# Shaping a minibinder against a halobacterial restriction endonuclease

The target is a BglII/BstYI family type II restriction endonuclease from Halobacteria.

Target sequence: MRFKRESVNDGEKVFTQKFSSELDEIESVLSETLYQVKHTTEKGKEDQLIVDPVATNALLQDNLKSQGWELGVNVDTDDYSGGKDIDIYKNKIAGEIQFSHYTSLDSDMNRLERLYEGKLHLKGNRDVEAGVVIVVDSDMPSSNSVSHYGQALTRAAPQSLFVTPTLIYGIAAPEPGEEVVHNTYPSPRSRTLEDSRKINFKQTYPIDQADFDAYTDN

Starting binder: MTVKELKKEAKKVNKKLEKLVKKLSKKEGGKITQEEYENKKLIIKVNEFNIRQLLKDLKDEKDIKEAKEHLKVMEKLEKLLEKIEKER

Here is the predicted structure of the unmutated complex.
Amino acid sequence: MRFKRESVNDGEKVFTQKFSSELDEIESVLSETLYQVKHTTEKGKEDQLIVDPVATNALLQDNLKSQGWELGVNVDTDDYSGGKDIDIYKNKIAGEIQFSHYTSLDSDMNRLERLYEGKLHLKGNRDVEAGVVIVVDSDMPSSNSVSHYGQALTRAAPQSLFVTPTLIYGIAAPEPGEEVVHNTYPSPRSRTLEDSRKINFKQTYPIDQADFDAYTDN
Amino acid sequence: MTVKELKKEAKKVNKKLEKLVKKLSKKEGGKITQEEYENKKLIIKVNEFNIRQLLKDLKDEKDIKEAKEHLKVMEKLEKLLEKIEKER
Repeated sequence: MRFKRESVNDGEKVFTQKFSSELDEIESVLSETLYQVKHTTEKGKEDQLIVDPVATNALLQDNLKSQGWELGVNVDTDDYSGGKDIDIYKNKIAGEIQFSHYTSLDSDMNRLERLYEGKLHLKGNRDVEAGVVIVVDSDMPSSNSVSHYGQALTRAAPQSLFVTPTLIYGIAAPEPGEEVVHNTYPSPRSRTLEDSRKINFKQTYPIDQADFDAYTDN
Repeated sequence: MTVKELKKEAKKVNKKLEKLVKKLSKKEGGKITQEEYENKKLIIKVNEFNIRQLLKDLKDEKDIKEAKEHLKVMEKLEKLLEKIEKER
């Protein structure tokens, strides 16, 4: 997948000087992971393809795990609101992958800040010296409530209380005709993936199964 | 996603995946393309992720046990798929 990157609070300097191996791993995983798309559940737009937030998150975390990243690292028990975890962790880097709700992005970035400031702690004496935030770019076909690159940048703006050295990634939209993975679910509200096929990307796919089948037939 | 929805959807998908893995493990059907392997691995990985996310929010011991059993089925199918790929 193609992506944009923004440095906040000297994030690029910290990563290039201290965490260059982890930086390369993150960007290799982002580059090598294939786009995941599905039909929108939005009424009146059922023929449109959007980012598949669940499949995208699952594959990014799985691919990072294969690079030695820890997944779902719990916050220490001293905070009983601490059913919360961090999506990815390696070598003093905590990261959040947010493709769902804008309100979840606010919570994710606040958690990174509190970990960096030492107001929260991860289990197992895992220090946090830098952050990673992965969202979609504003041009990515998505549902109306999906977190965007611009929203993450606004959250990290200089007038905010966010001081964690962080890299913010926005996953760019696939280009027309690009090979992507189309994911099929049993129903519009299902989260259980039933089938998966490579297709050439079009944002508008007819609900007419004949047009879709002709496009995806080999 | 609720545990009830998980049960209903997971049963359909598990049956479909089990039938597919059985077909691929047969002597004549033991060969798969790289594309078939990648697609089935993707389906299993995404479903494992969803079950793990659901487990974070579950509080009822019966629901937790059932979600863990579904996760074990996905992990078993993943191992069988990896074995088939290694023998390809």

Nothing here is measured in a lab: every structure and every outcome is a computer prediction.

## The binder's second helix

Problem: How does the starting binder respond to A10L/N47R/F49A?

Solution: This variant underperforms badly in silico. Binder N47 hydrogen-bonds to the backbone of target L193, while F49 lies against N57, A58 and Q61 on a target helix. R47 and A49 only graze the target, L10 finds no lasting contact, and the binder's K16 loses its salt bridge to target E194. Giving up a backbone bond and an aromatic surface together probably explains the drop.

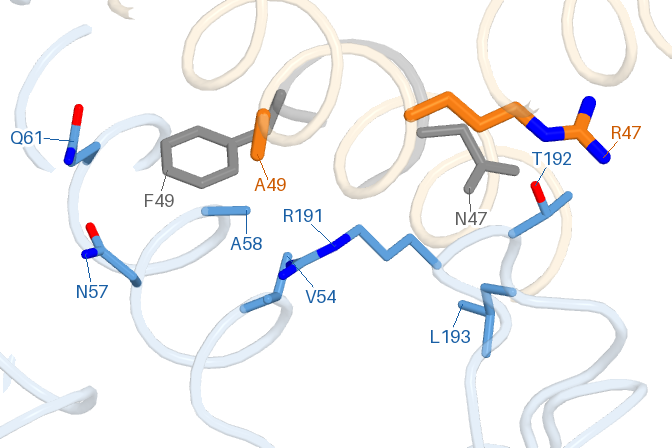
F49A and N47R near target N57, A58 and L193, with old side chains gray, new ones orange and target residues blue. Each close-up shows one of several predicted models, with close polar atoms joined by dashes; the text goes by what most predictions agree on, which may be fewer bonds.

Problem: What does N50T do on its own?

Solution: It is predicted to strengthen binding, and becomes the running best. Like asparagine, T50 rests against target R191 and hydrogen-bonds to its backbone. Nearby, the binder's F49 gains contact with target V54. The branched, less flexible threonine may help seat this stretch of helix.

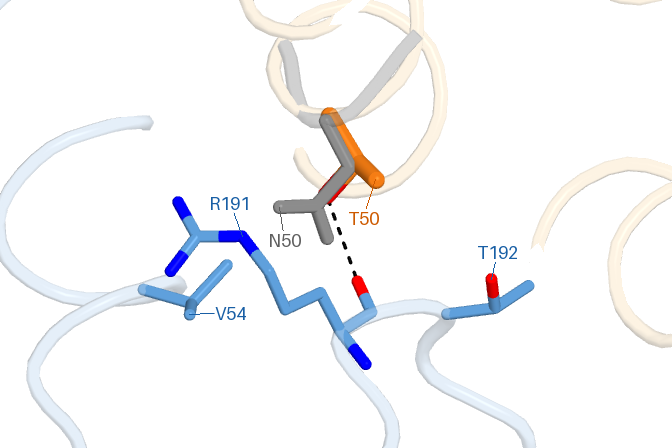
N50T with target V54, R191 and T192.

Problem: How does K12R/F49Y compare with the running best?

Solution: The two tie in silico. R12 forms a salt bridge with target E194, which lysine only brushes. Y49 keeps the ring's contacts with target V54, N57 and A58 and adds a hydrogen bond to N57. These extra polar links may merely replace bonds to water. Neither substitution is kept.

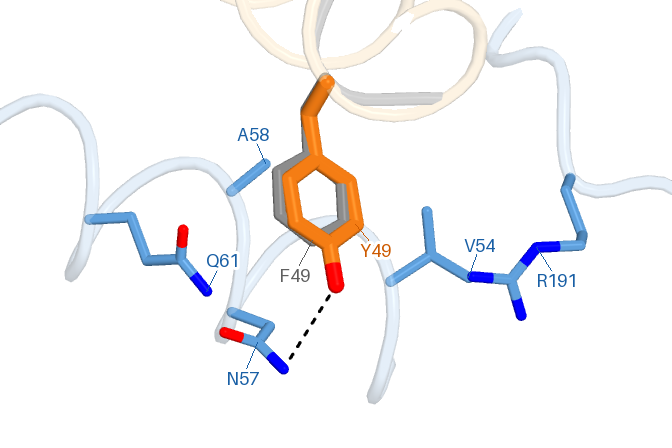
F49Y beside target V54, N57 and A58.

Problem: What about N39S/F49Y?

Solution: Predicted binding is about the same, so the running best stays. Serine takes over asparagine's hydrogen bond to the backbone of target S196, and Y49 again bonds to target N57. The binder's M1 slips off target R191 without an evident net cost.

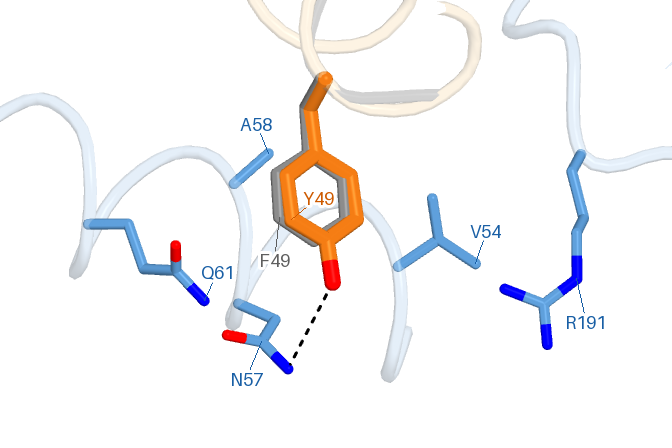
F49Y among target V54, N57, A58 and Q61.

## Hydrophobic patches and charged contacts

Problem: What follows from L42F/K45N/T50W?

Solution: The variant underperforms in silico and is dropped. Binder L42 touches target L59, and phenylalanine reaches Q36, L193 and S196 as well. W50 preserves the contacts with target R191. However, N45 gives up lysine's salt bridge to target D62, and the bridge from binder E38 to target K198 also disappears. The lost charge pairs may outweigh the wider packing.

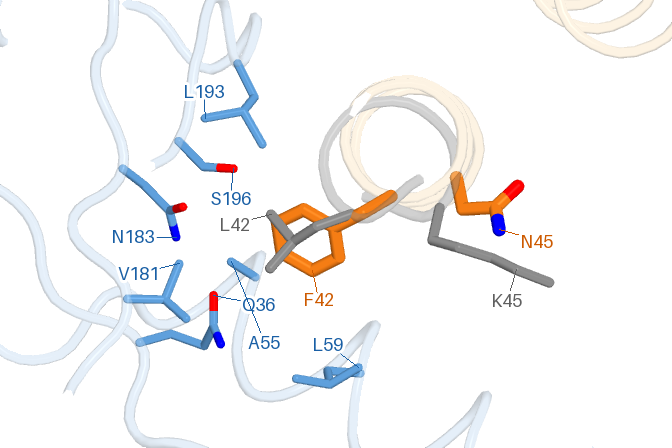
L42F and K45N, with target Q36, L59, L193 and S196.

Problem: How does the binder fare with E9Y/F49I?

Solution: Predicted binding weakens sharply, and the variant is discarded. In the running best, E9 on the first helix hydrogen-bonds to target loop residues S190 and T192, while F49 covers V54, N57 and A58. The variant cannot be placed reliably on the target, so there are no new contacts to show which substitution is responsible.

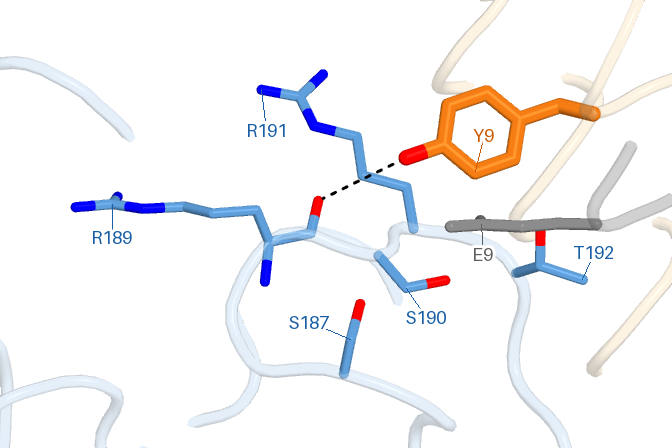
E9Y and target S190, R191 and T192.

Problem: What is the effect of K16R/K45E/K56L?

Solution: It falls far behind the running best in silico. R16 gains a salt bridge to target E194, but the binder's K45 and K56 had been paired with target D62 and D85. Now E45 puts a negative charge beside D62, and L56 scarcely reaches D85. Both acidic sites seem to prefer a positive partner.

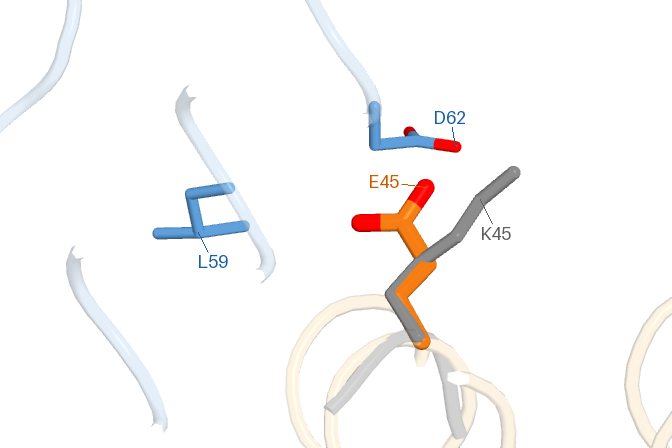
K45E with target L59 and D62.

Problem: Where does E9I/L42F leave the design?

Solution: It is predicted to weaken binding greatly, and is set aside. I9 still lies against target S190 and T192, but its hydrocarbon side chain cannot form glutamate's hydrogen bonds. F42 again spreads across target Q36, L59, L193 and S196, and again binder E38 parts from target K198. Either substitution could be costly.

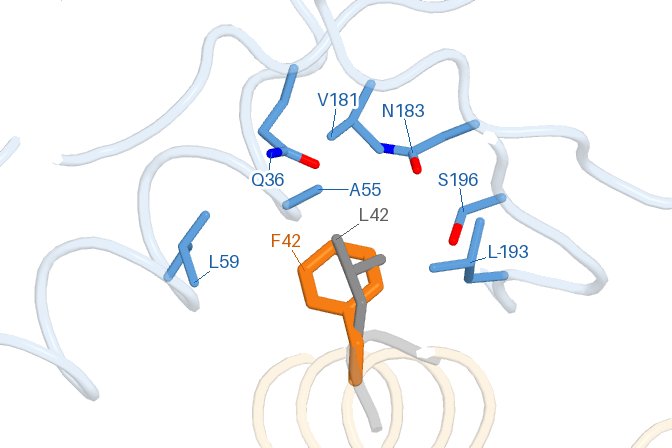
L42F amid target Q36, L59, L193 and S196.

## Along the target's loop and strand

Problem: What does N39S do alone?

Solution: It makes no real difference in silico and is not adopted here. Both side chains hydrogen-bond to the backbone of target S196, so either small polar residue appears adequate. Binder E9 also picks up contact with target P186.

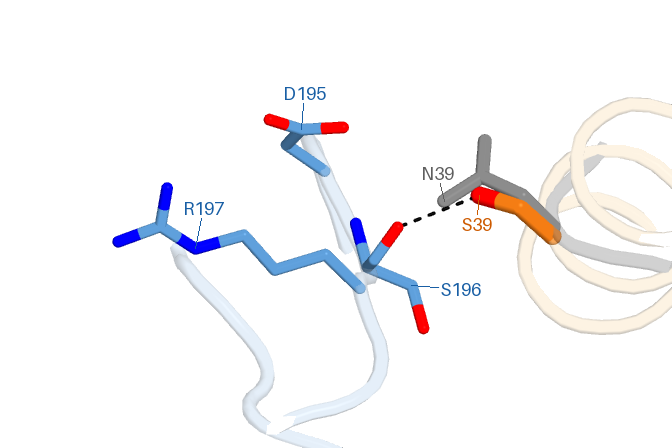
N39S next to target D195, S196 and R197.

Problem: How does M1Q/A10L perform?

Solution: It outperforms the running best in silico and replaces it. At the binder's N-terminus, methionine leans on target S190 and R191, whereas glutamine hydrogen-bonds to the R191 backbone. L10, like alanine, only skims target T192, and binder E9 loses some packing with S190. The new bond is a plausible cause, although leucine could also help by stabilizing the binder.

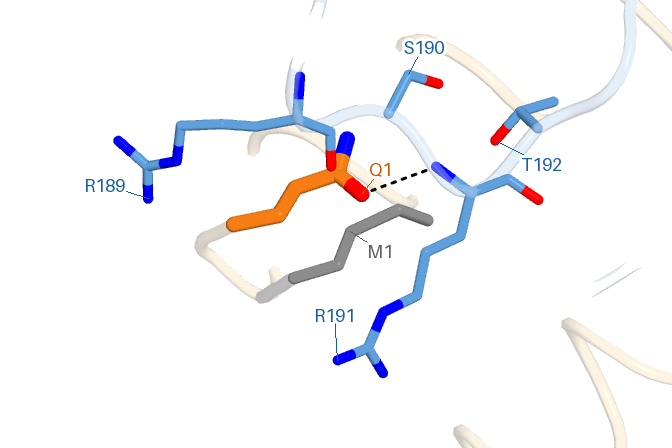
M1Q near target S190 and R191.

Problem: What happens with L6W/N39S/L42T?

Solution: Binding is predicted to strengthen, and all three substitutions join the running best. W6 is as marginal to target T192 as leucine was, and S39 retains the backbone bond to target S196. T42 sits against S196 instead of target L59, which binder V46 now contacts. Binder F49 and K56 lose a little packing. A smaller residue at 42 may let the helix settle closer, but its contribution is not isolated.

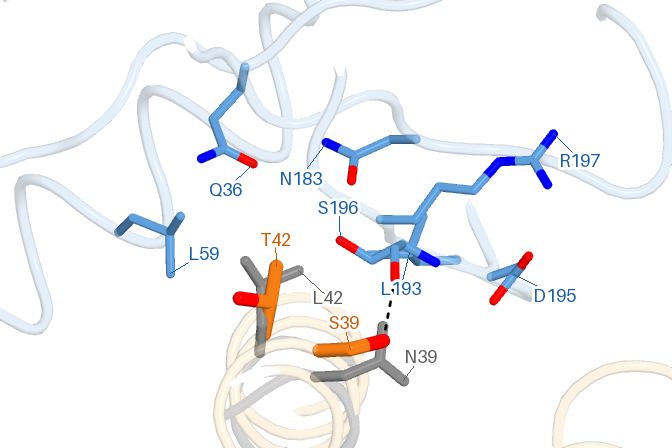
L42T and N39S, with target L59, L193 and S196.

Problem: What does E38R/F49Y change?

Solution: The variant is roughly level in silico and is not carried forward. R38 trades a salt bridge with target K198 for a like-charge encounter, but hydrogen-bonds to target S196 and touches V181. Binder E35 gains a bond to the K198 backbone, and Y49 bonds to target N57 as before. Gains and losses may cancel, so the E38 bridge looks replaceable.

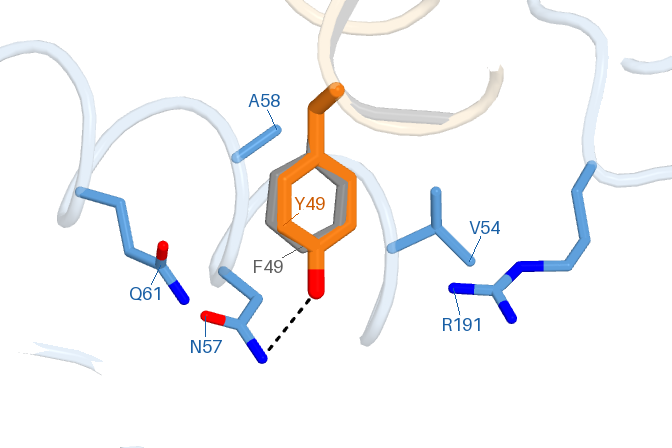
F49Y alongside target V54, N57 and A58.

## Positions 42, 9 and 47 and their neighbors

Problem: How does T42F fare by itself?

Solution: It underperforms by a wide margin in silico, so threonine stays. The ring touches target Q36, L59, L193 and S196, where threonine meets only S196. Yet binder E38 loses target K198, and the distant E9 shifts from target T192 to S187. Extra bulk here seems to push the binder out of register, despite the added contacts.

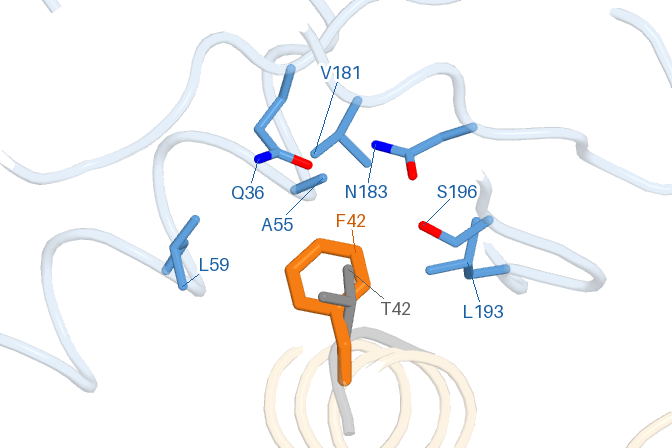
T42F with target Q36, L59, L193 and S196.

Problem: What comes of W6L/E9D/N47T?

Solution: This variant is predicted to weaken binding and is not retained. Binder position 6 stays peripheral. The shorter D9 keeps the hydrogen bond to target S190 but loses the one to T192, and T47 no longer holds the backbone of target L193. Both side chains may lack the reach of those they replace.

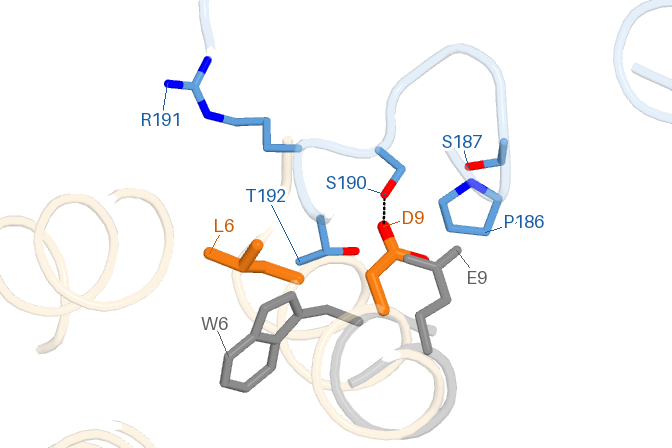
E9D and W6L near target P186, S190 and T192.

Problem: And what does T42Y do?

Solution: Predicted binding is much weaker, and the running best stands. Tyrosine contacts target V181 instead of S196, and binder E9 again swaps its hydrogen bond from target T192 to S187. Two different rings at 42 thus disturb the same remote contact, which suggests that size is the trouble.

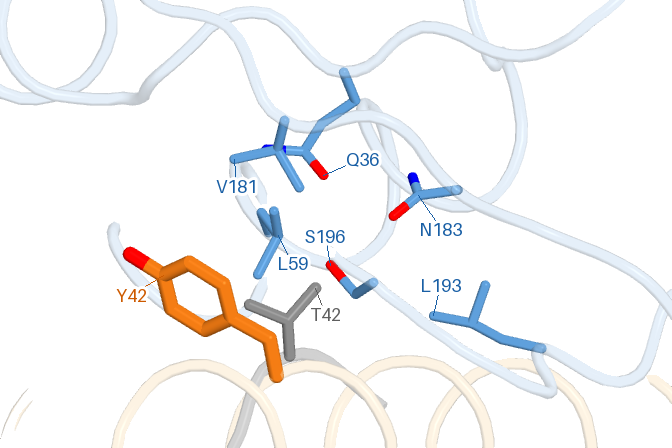
T42Y among target V181, L193 and S196.

## What this target wants

The best design overall carries M1Q/L6W/A10L/N39S/L42T/N50T. It far outperforms the starting binder in silico, with a confidently predicted interface.

Final binder: QTVKEWKKELKKVNKKLEKLVKKLSKKEGGKITQEEYESKKTIIKVNEFTIRQLLKDLKDEKDIKEAKEHLKVMEKLEKLLEKIEKER

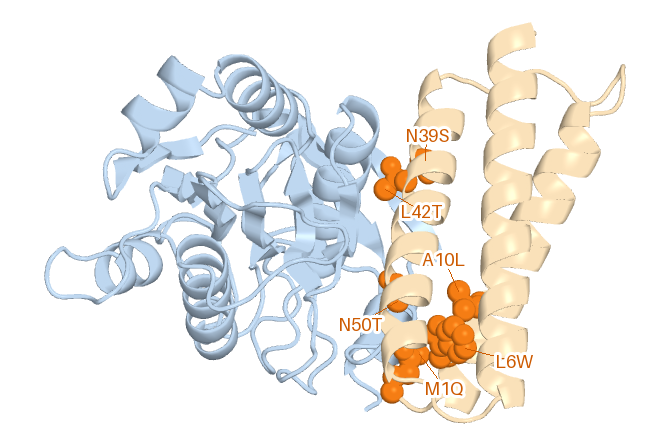
The final complex, with the target pale blue, the binder pale orange and side chains that differ from the start as orange spheres.

The predictions favor polar side chains that hydrogen-bond along the target's loop and adjoining strand. Binder Q1 and T50 meet the R191 backbone, N47 meets that of L193, and serine or asparagine at 39 meets that of S196. Binder E9 spans target S190 and T192. Every variant replacing E9 or N47 does worse, though always alongside other substitutions.

Hydrophobic contact comes from binder I43 and V46 around target L193, and from an aromatic residue at 49, phenylalanine or tyrosine, over target N57 and A58. Lysines at binder 45 and 56 suit target D62 and D85, while additional salt bridges to target E194 show no clear benefit.

The models argue against a negative charge at binder 45 and, most clearly, against an aromatic ring at 42. There they favor a compact residue such as threonine, even though a ring touches more of the target.